Designing a minibinder for a Cytophagales response regulator

How do you cover a mostly helical surface where oily side chains sit among polar and charged ones? A binder must bury the first kind without stranding the others away from water or a partner. That is the problem at this site on a response regulator from Cytophagales, whose sequence here may represent just one domain.

Target: METIVKKKVLYVDDEYPNRITFQITYRNDVDIILADSADEALEILKEEEGIEIVITDLRMPGKSGLDLIKEAREQFPDVRFCLLTGFEVTSEIKEALDSKILQQYFRKPFERSQILDFVNS

Starting binder, 84 residues: NRELEEEAEALARELPGDKEMSRAFLNIARFVIENGEISLSAEELREFLKEGGKSDETIERFIRAYERFMRIFRRFRRRRRRRQ

The predicted pose of the binder on its target:
């Protein structure tokens, strides 16, 4: 019996309900690592091999998701970054897309298929 | 479906003292409503909730609410099948 190799995704969100929901929703589609802060996410990126995608909430205590992406991009240029937001798209997000430090954003609530399409793109 | 959403909301209110768990419950219920039944056993769910550092009492209340919601969901689906 062959095992399908799942892409390894780091999901970053400071709110427990969001982390558990993501894990449950996608547990059979991707190999999930969870982080509760931008700092924890950066440590995980340094320690874990094979992370292909980072999906992060924008608003978190301390460093924002966008701060995380800007820092991580320099050290991990092959990782694809997606930002999740609950509010209007800001000029800062548009600038990040235009400069290509950010590859995708989705507004919450997001559809399961949006994440899977991004992952498999 | 509004009927199932109202049932989920009622069950979430029975998880007092932990608004994060109520939010998580509603997120999961909405996922089930939109996508149909998920292959998530109570044991799997219990394991995920333990990793989140919640008390055993909170976890068991969540599990009971989840199981009750799934019974309601399955009954709703059986009613739809009979009409077809």

The structures and binding effects described here may be plausible, but all are computed and none is measured. Each step mutates the template, meaning the best design so far. Target residues are always labelled as such, and all others belong to the binder.

1. Q: Does predicted binding rise after F31A? A: Yes, it rises, and F31A enters the template. On helix 2, F31 rests against target T25 and R112, whereas alanine only grazes the threonine. Elsewhere, N27 gains a hydrogen bond to the backbone of target P17, E51 gains one to target Q23, and L49 meets target I20. Removing the bulky ring may let the rest of the binder settle more snugly.

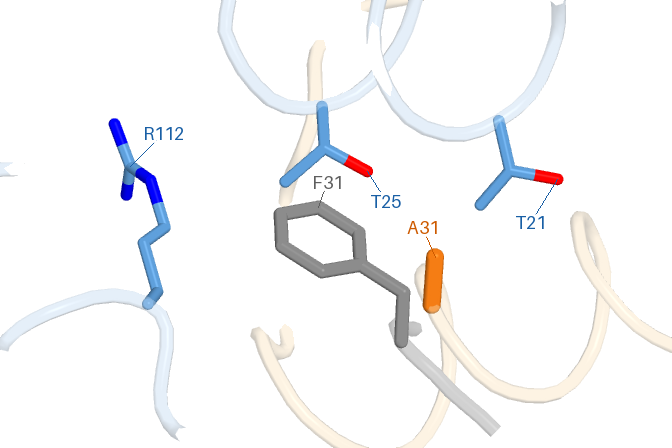
F31A beside target T21, T25 and R112, with the old side chain gray, the new one orange and target residues blue. Here and below, any dashes link polar atoms that lie close in one sampled model; the text goes by what most predictions agree on, which may be fewer bonds.

2. Q: Following F48H, how does the binder compare with the template? A: It is predicted to bind worse. F48, on helix 3, lies across target I20, Q23, I24 and R27. Histidine loses the arginine contact, and its smaller, more polar ring probably suits the isoleucines less well.

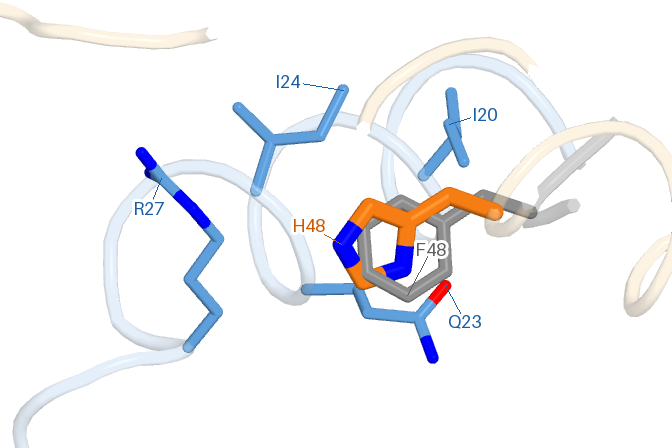
F48H with target I20, Q23, I24 and R27.

3. Q: Is M21L with E51P affinity-enhancing, affinity-reducing or affinity-neutral? A: Strongly affinity-reducing, as modelled. Either residue at position 21 on helix 2 touches target Y16, but P51 gives up the hydrogen bond to target Q23. Proline may also distort helix 3, although the two mutations' effects cannot be separated.

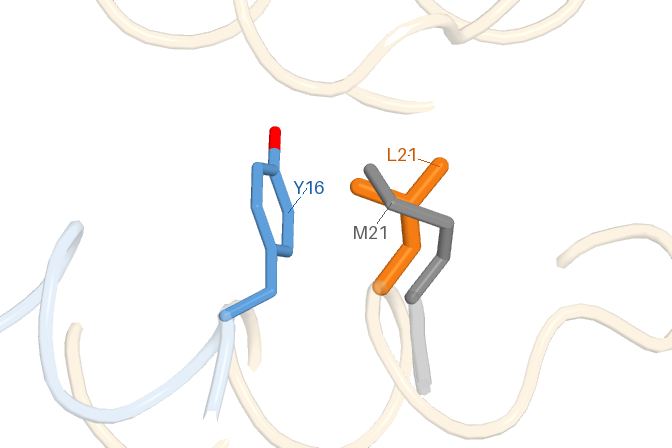
M21L with target Y16.

4. Q: Does binding rise after E20W and A24L? A: No, it is predicted to fall steeply. Both original helix 2 residues sit against target Y16 and P17, and the variant cannot be placed reliably on the target. Larger side chains may crowd this close approach.

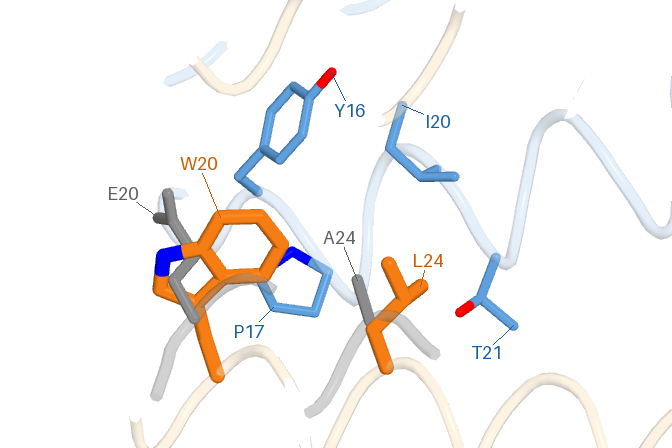
E20W and A24L with target Y16, P17, I20 and T21.

5. Q: With R23E and K54R, how does the binder compare with the template? A: Its computed binding is far worse. R23, on helix 2, forms a salt bridge with target E15, and glutamate replaces this with two neighbouring negative charges. In the loop, R54 keeps little of the lysine's contact with target Y16. Repulsion is a likely cause, though both mutations may contribute.

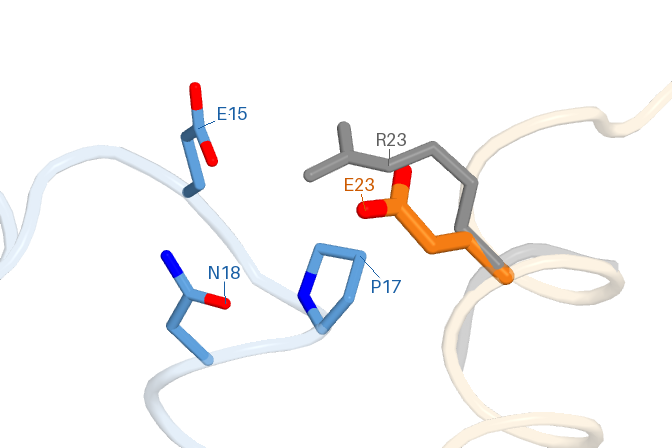
R23E with target E15, P17 and N18.

6. Q: How would you categorise R23E with L49Y? A: Strongly affinity-reducing in the prediction, with no dependable bound arrangement. The charge reversal removes the partner of target E15, while tyrosine may be too large for the place on helix 3 where L49 meets target I20.

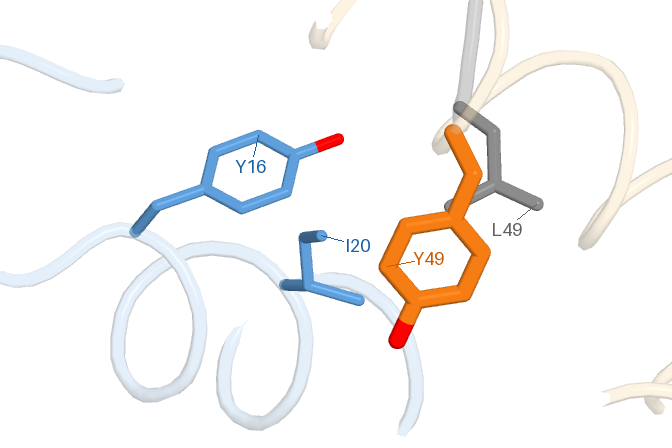
L49Y with target Y16 and I20.

7. Q: Does predicted binding rise after E20P and E51D? A: No, it falls sharply, and the binder's placement becomes uncertain. Proline could disturb helix 2 where E20 meets target Y16 and P17, and aspartate may be too short to reach target Q23 as E51 does.

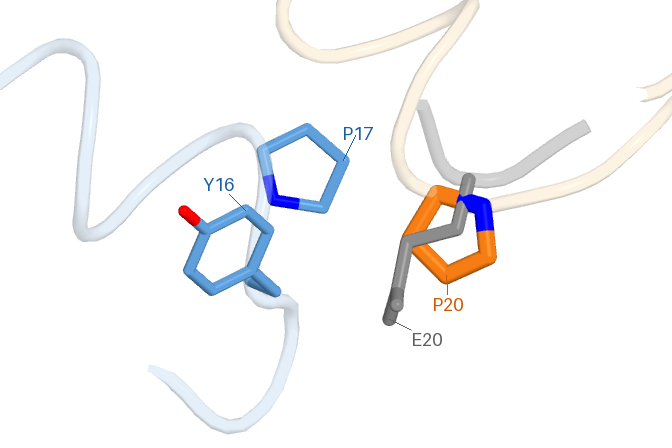
E20P, overlaid on the template's pose, with target Y16 and P17.

8. Q: Following F48L, how does the binder compare with the template? A: It is expected to bind worse. Leucine keeps the contacts with target Q23 and I24 but loses target I20 and R27, and several hydrogen bonds vanish elsewhere. Position 48 seems to need reach as well as hydrophobicity.

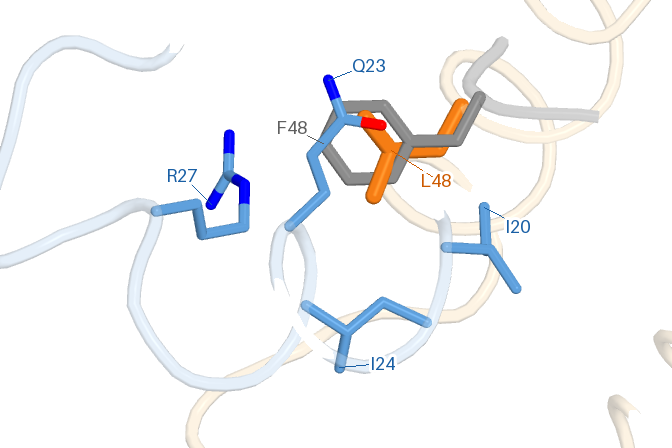
F48L with target I20, Q23, I24 and R27.

9. Q: Does E51R enhance affinity, reduce it or leave it unchanged? A: It greatly reduces predicted affinity. E51 hydrogen bonds to target Q23, while the variant yields no trustworthy complex. The reversed charge or greater length could be responsible, but there are no reliable contacts to judge by.

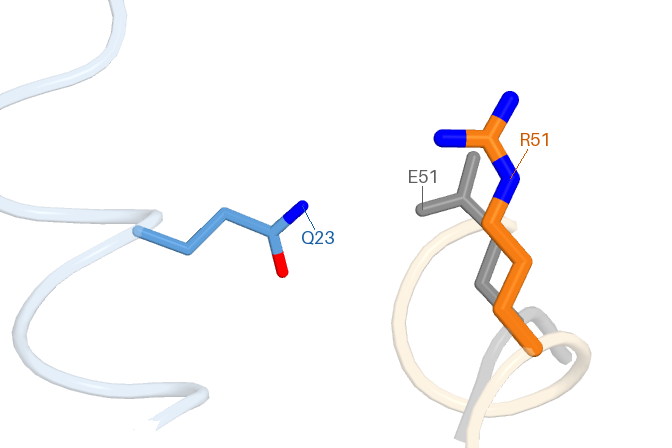
E51R, overlaid on the template's pose, with target Q23.

10. Q: Does binding rise after N27L and F48M? A: Yes, it is predicted to rise, and both mutations join the template. On helix 2, L27 trades a hydrogen bond to the backbone of target P17 for nonpolar contact with that residue, and stays against target T21. Flexible M48 loses target I20 but still spans target Q23, I24 and R27. R23 gains a hydrogen bond to target N18, while E51 loses its bond to target Q23. Neither mutation can be credited alone.

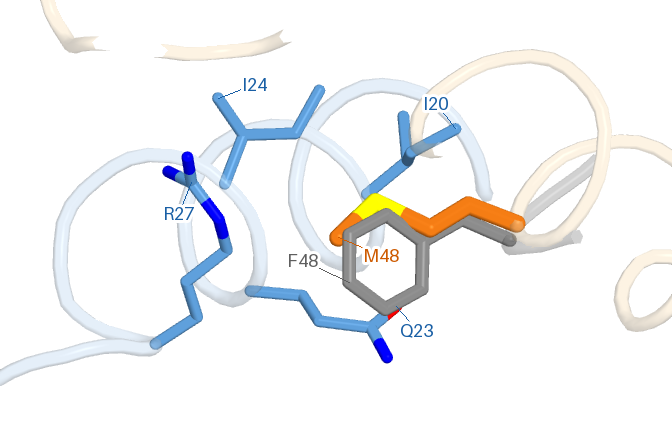
F48M with target I20, Q23, I24 and R27.

11. Q: Following L49M, how does the binder compare with the template? A: It is predicted to bind comparably, so the template stands. L49 leans on target I20, whereas methionine only brushes target Y16. That leucine contact appears dispensable here.

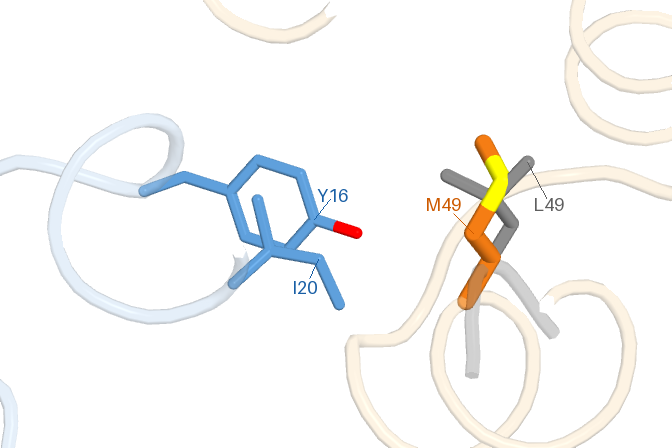
L49M with target Y16 and I20.

12. Q: Which affinity category fits E20T with G52E? A: Strongly affinity-reducing, by computation. T20 still touches target Y16 and P17, and E52 on helix 3 adds packing and a salt bridge to target R19. However, R23 leaves target P17 and L49 leaves target I20. The contacts do not readily explain so large a drop.

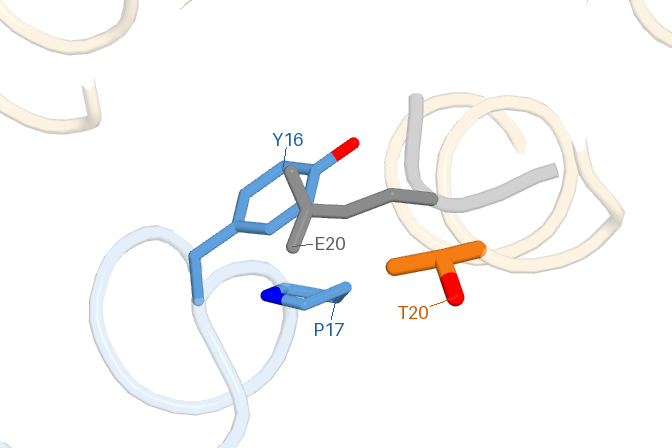
E20T with target Y16 and P17.

13. Q: Does modelled binding rise after E44R and L49R? A: No, it falls a long way, leaving no well-defined complex. On helix 3, E44 pairs with target R27 and L49 covers target I20. The arginines plausibly bring repulsion to the first spot and an unwelcome charge to the second.

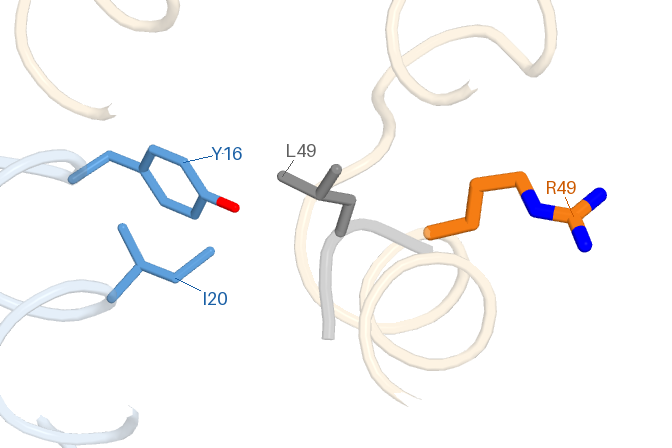
L49R, overlaid on the template's pose, with target Y16 and I20.

14. Q: After N35D and M48H, how does the binder fare against the template? A: It is predicted to bind far worse. Loop residue D35 adds a salt bridge to target R112, and H48 hydrogen bonds to target Q23, but histidine again misses target R27. New polar bonds may not repay the cost of taking their atoms out of water.

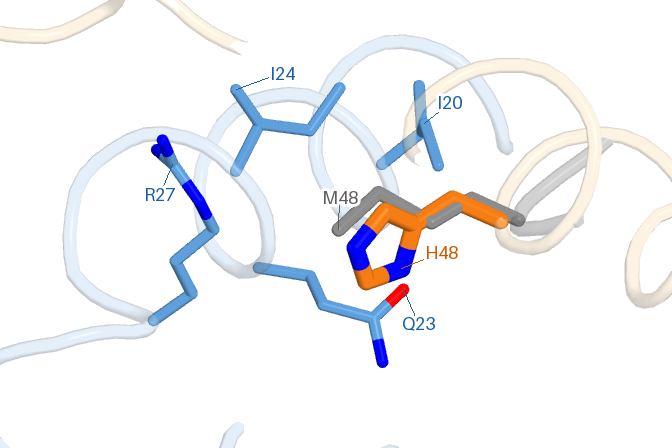
M48H with target I20, Q23, I24 and R27.

15. Q: Is L40V with L49M affinity-enhancing, affinity-reducing or affinity-neutral? A: Affinity-enhancing, as predicted, and both are carried forward. Loop residue V40 keeps the leucine's contacts with target I24 and R27. M49 leaves target I20, but I28 and M48 now reach it, and I38 meets target T25. Since L49M alone is neutral, the smaller valine seems to make the difference, at least alongside M49, perhaps by letting its neighbours close in.

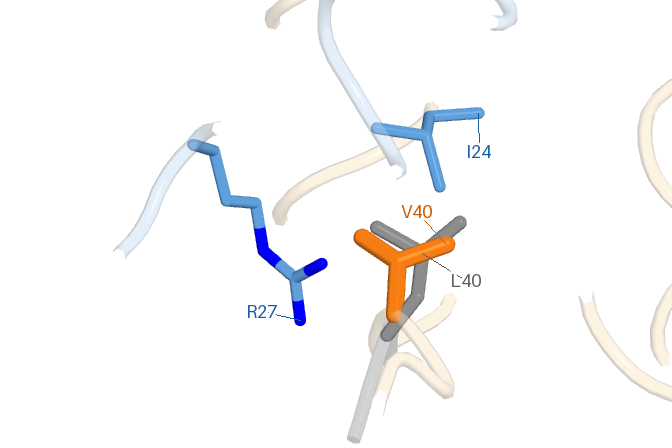
L40V with target I24 and R27.

16. Q: Does predicted binding rise after S22K? A: No, it stays flat, and the template keeps serine. Neither side chain at this helix 2 position makes lasting contact with the target, which probably explains the indifference.

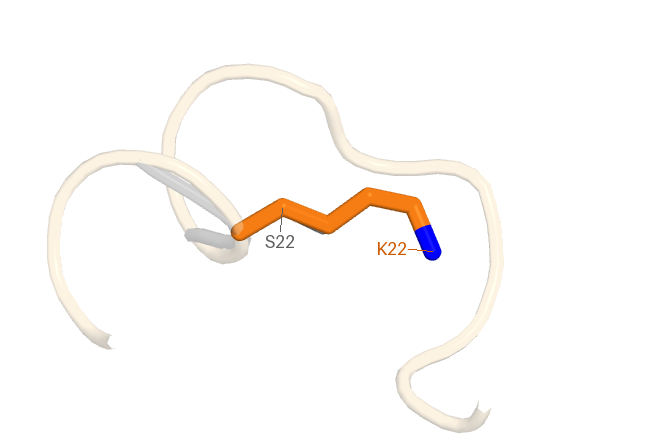
S22K, with no target residue near enough to draw.

17. Q: Following G52E and K54R, how does the binder compare with the template? A: Its modelled binding is worse. Where glycine only skims target Y16, E52 presses against target Y16 and L34 and forms a salt bridge with target R19. R54 retains the tyrosine contact but brings a positive charge near that same arginine, possibly offsetting the gain.

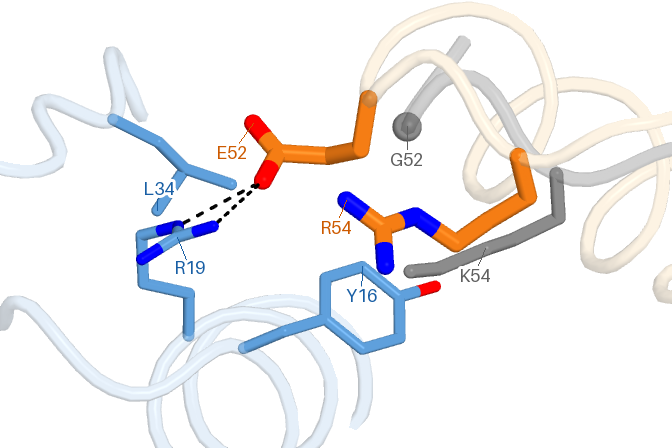
G52E and K54R with target Y16, R19 and L34.

18. Q: How would you categorise I28V with V40N? A: Strongly affinity-reducing in the prediction, and no convincing docked position emerges. I28, on helix 2, covers target I20 and I24, while V40 covers target I24 and R27. Shortening one and making the other polar probably weakens the hydrophobic centre of the interface.

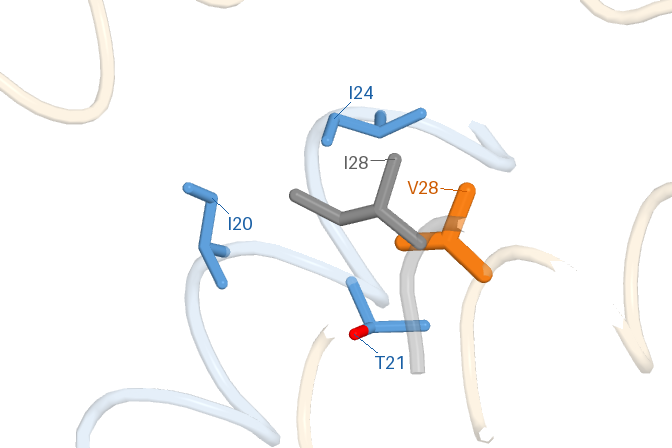
I28V with target I20, T21 and I24.

19. Q: Does binding rise after E37R and K54Q? A: No, it is expected to fall. Loop position 37 has no persistent target contact before or after, and Q54 rests on target Y16 as lysine does. The contacts leave this result unexplained.

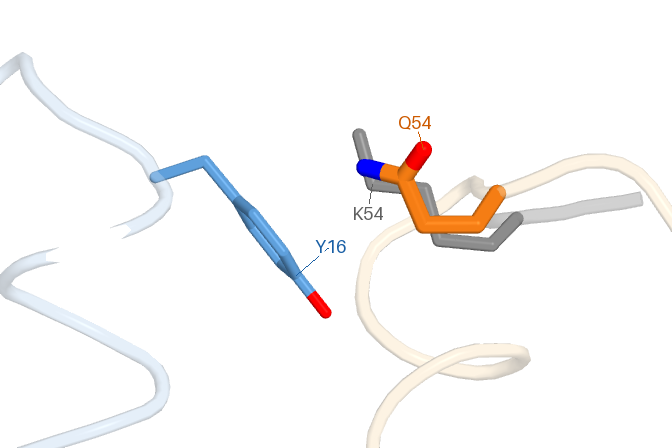
K54Q with target Y16.

The best design comes from step 15. It carries N27L, F31A, L40V, F48M and L49M, and is predicted to bind far better than the starting binder, with a confidently modelled interface.

Final binder: NRELEEEAEALARELPGDKEMSRAFLLIARAVIENGEISVSAEELREMMKEGGKSDETIERFIRAYERFMRIFRRFRRRRRRRQ

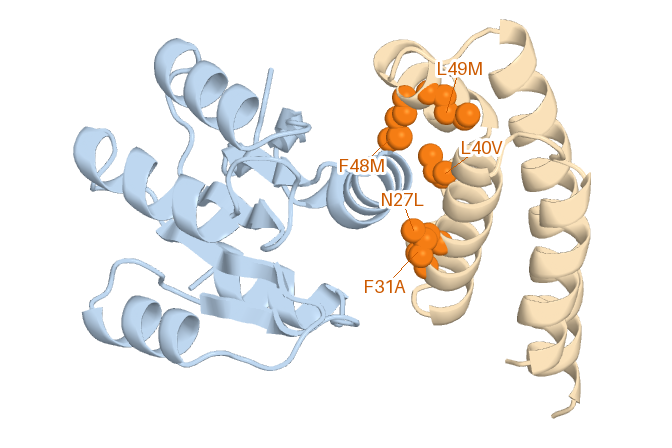
The final complex, with the target pale blue, the binder pale orange and side chains that differ from the start as orange spheres.

What does this target want? The predictions favor a hydrophobic centre of moderately sized side chains: L27 against target P17 and T21, and I28, V40, L45 and M48 around target I20 and I24. They prefer alanine to phenylalanine at position 31. At position 48 they favor a nonpolar side chain that reaches target R27, as methionine and phenylalanine do and leucine and histidine do not.

Around that centre, the favored design keeps R23 paired with target E15, E44 paired with target R27, and E20 and K54 against target Y16. The predictions argue against arginine at position 51. With less certainty, because the mutations come in pairs, they also discourage reversing the charge at 23 or 44, adding bulk at 20 and 24, making 40 polar, and putting proline in the interface helices. An extra salt bridge at the edge is no guarantee of better predicted binding.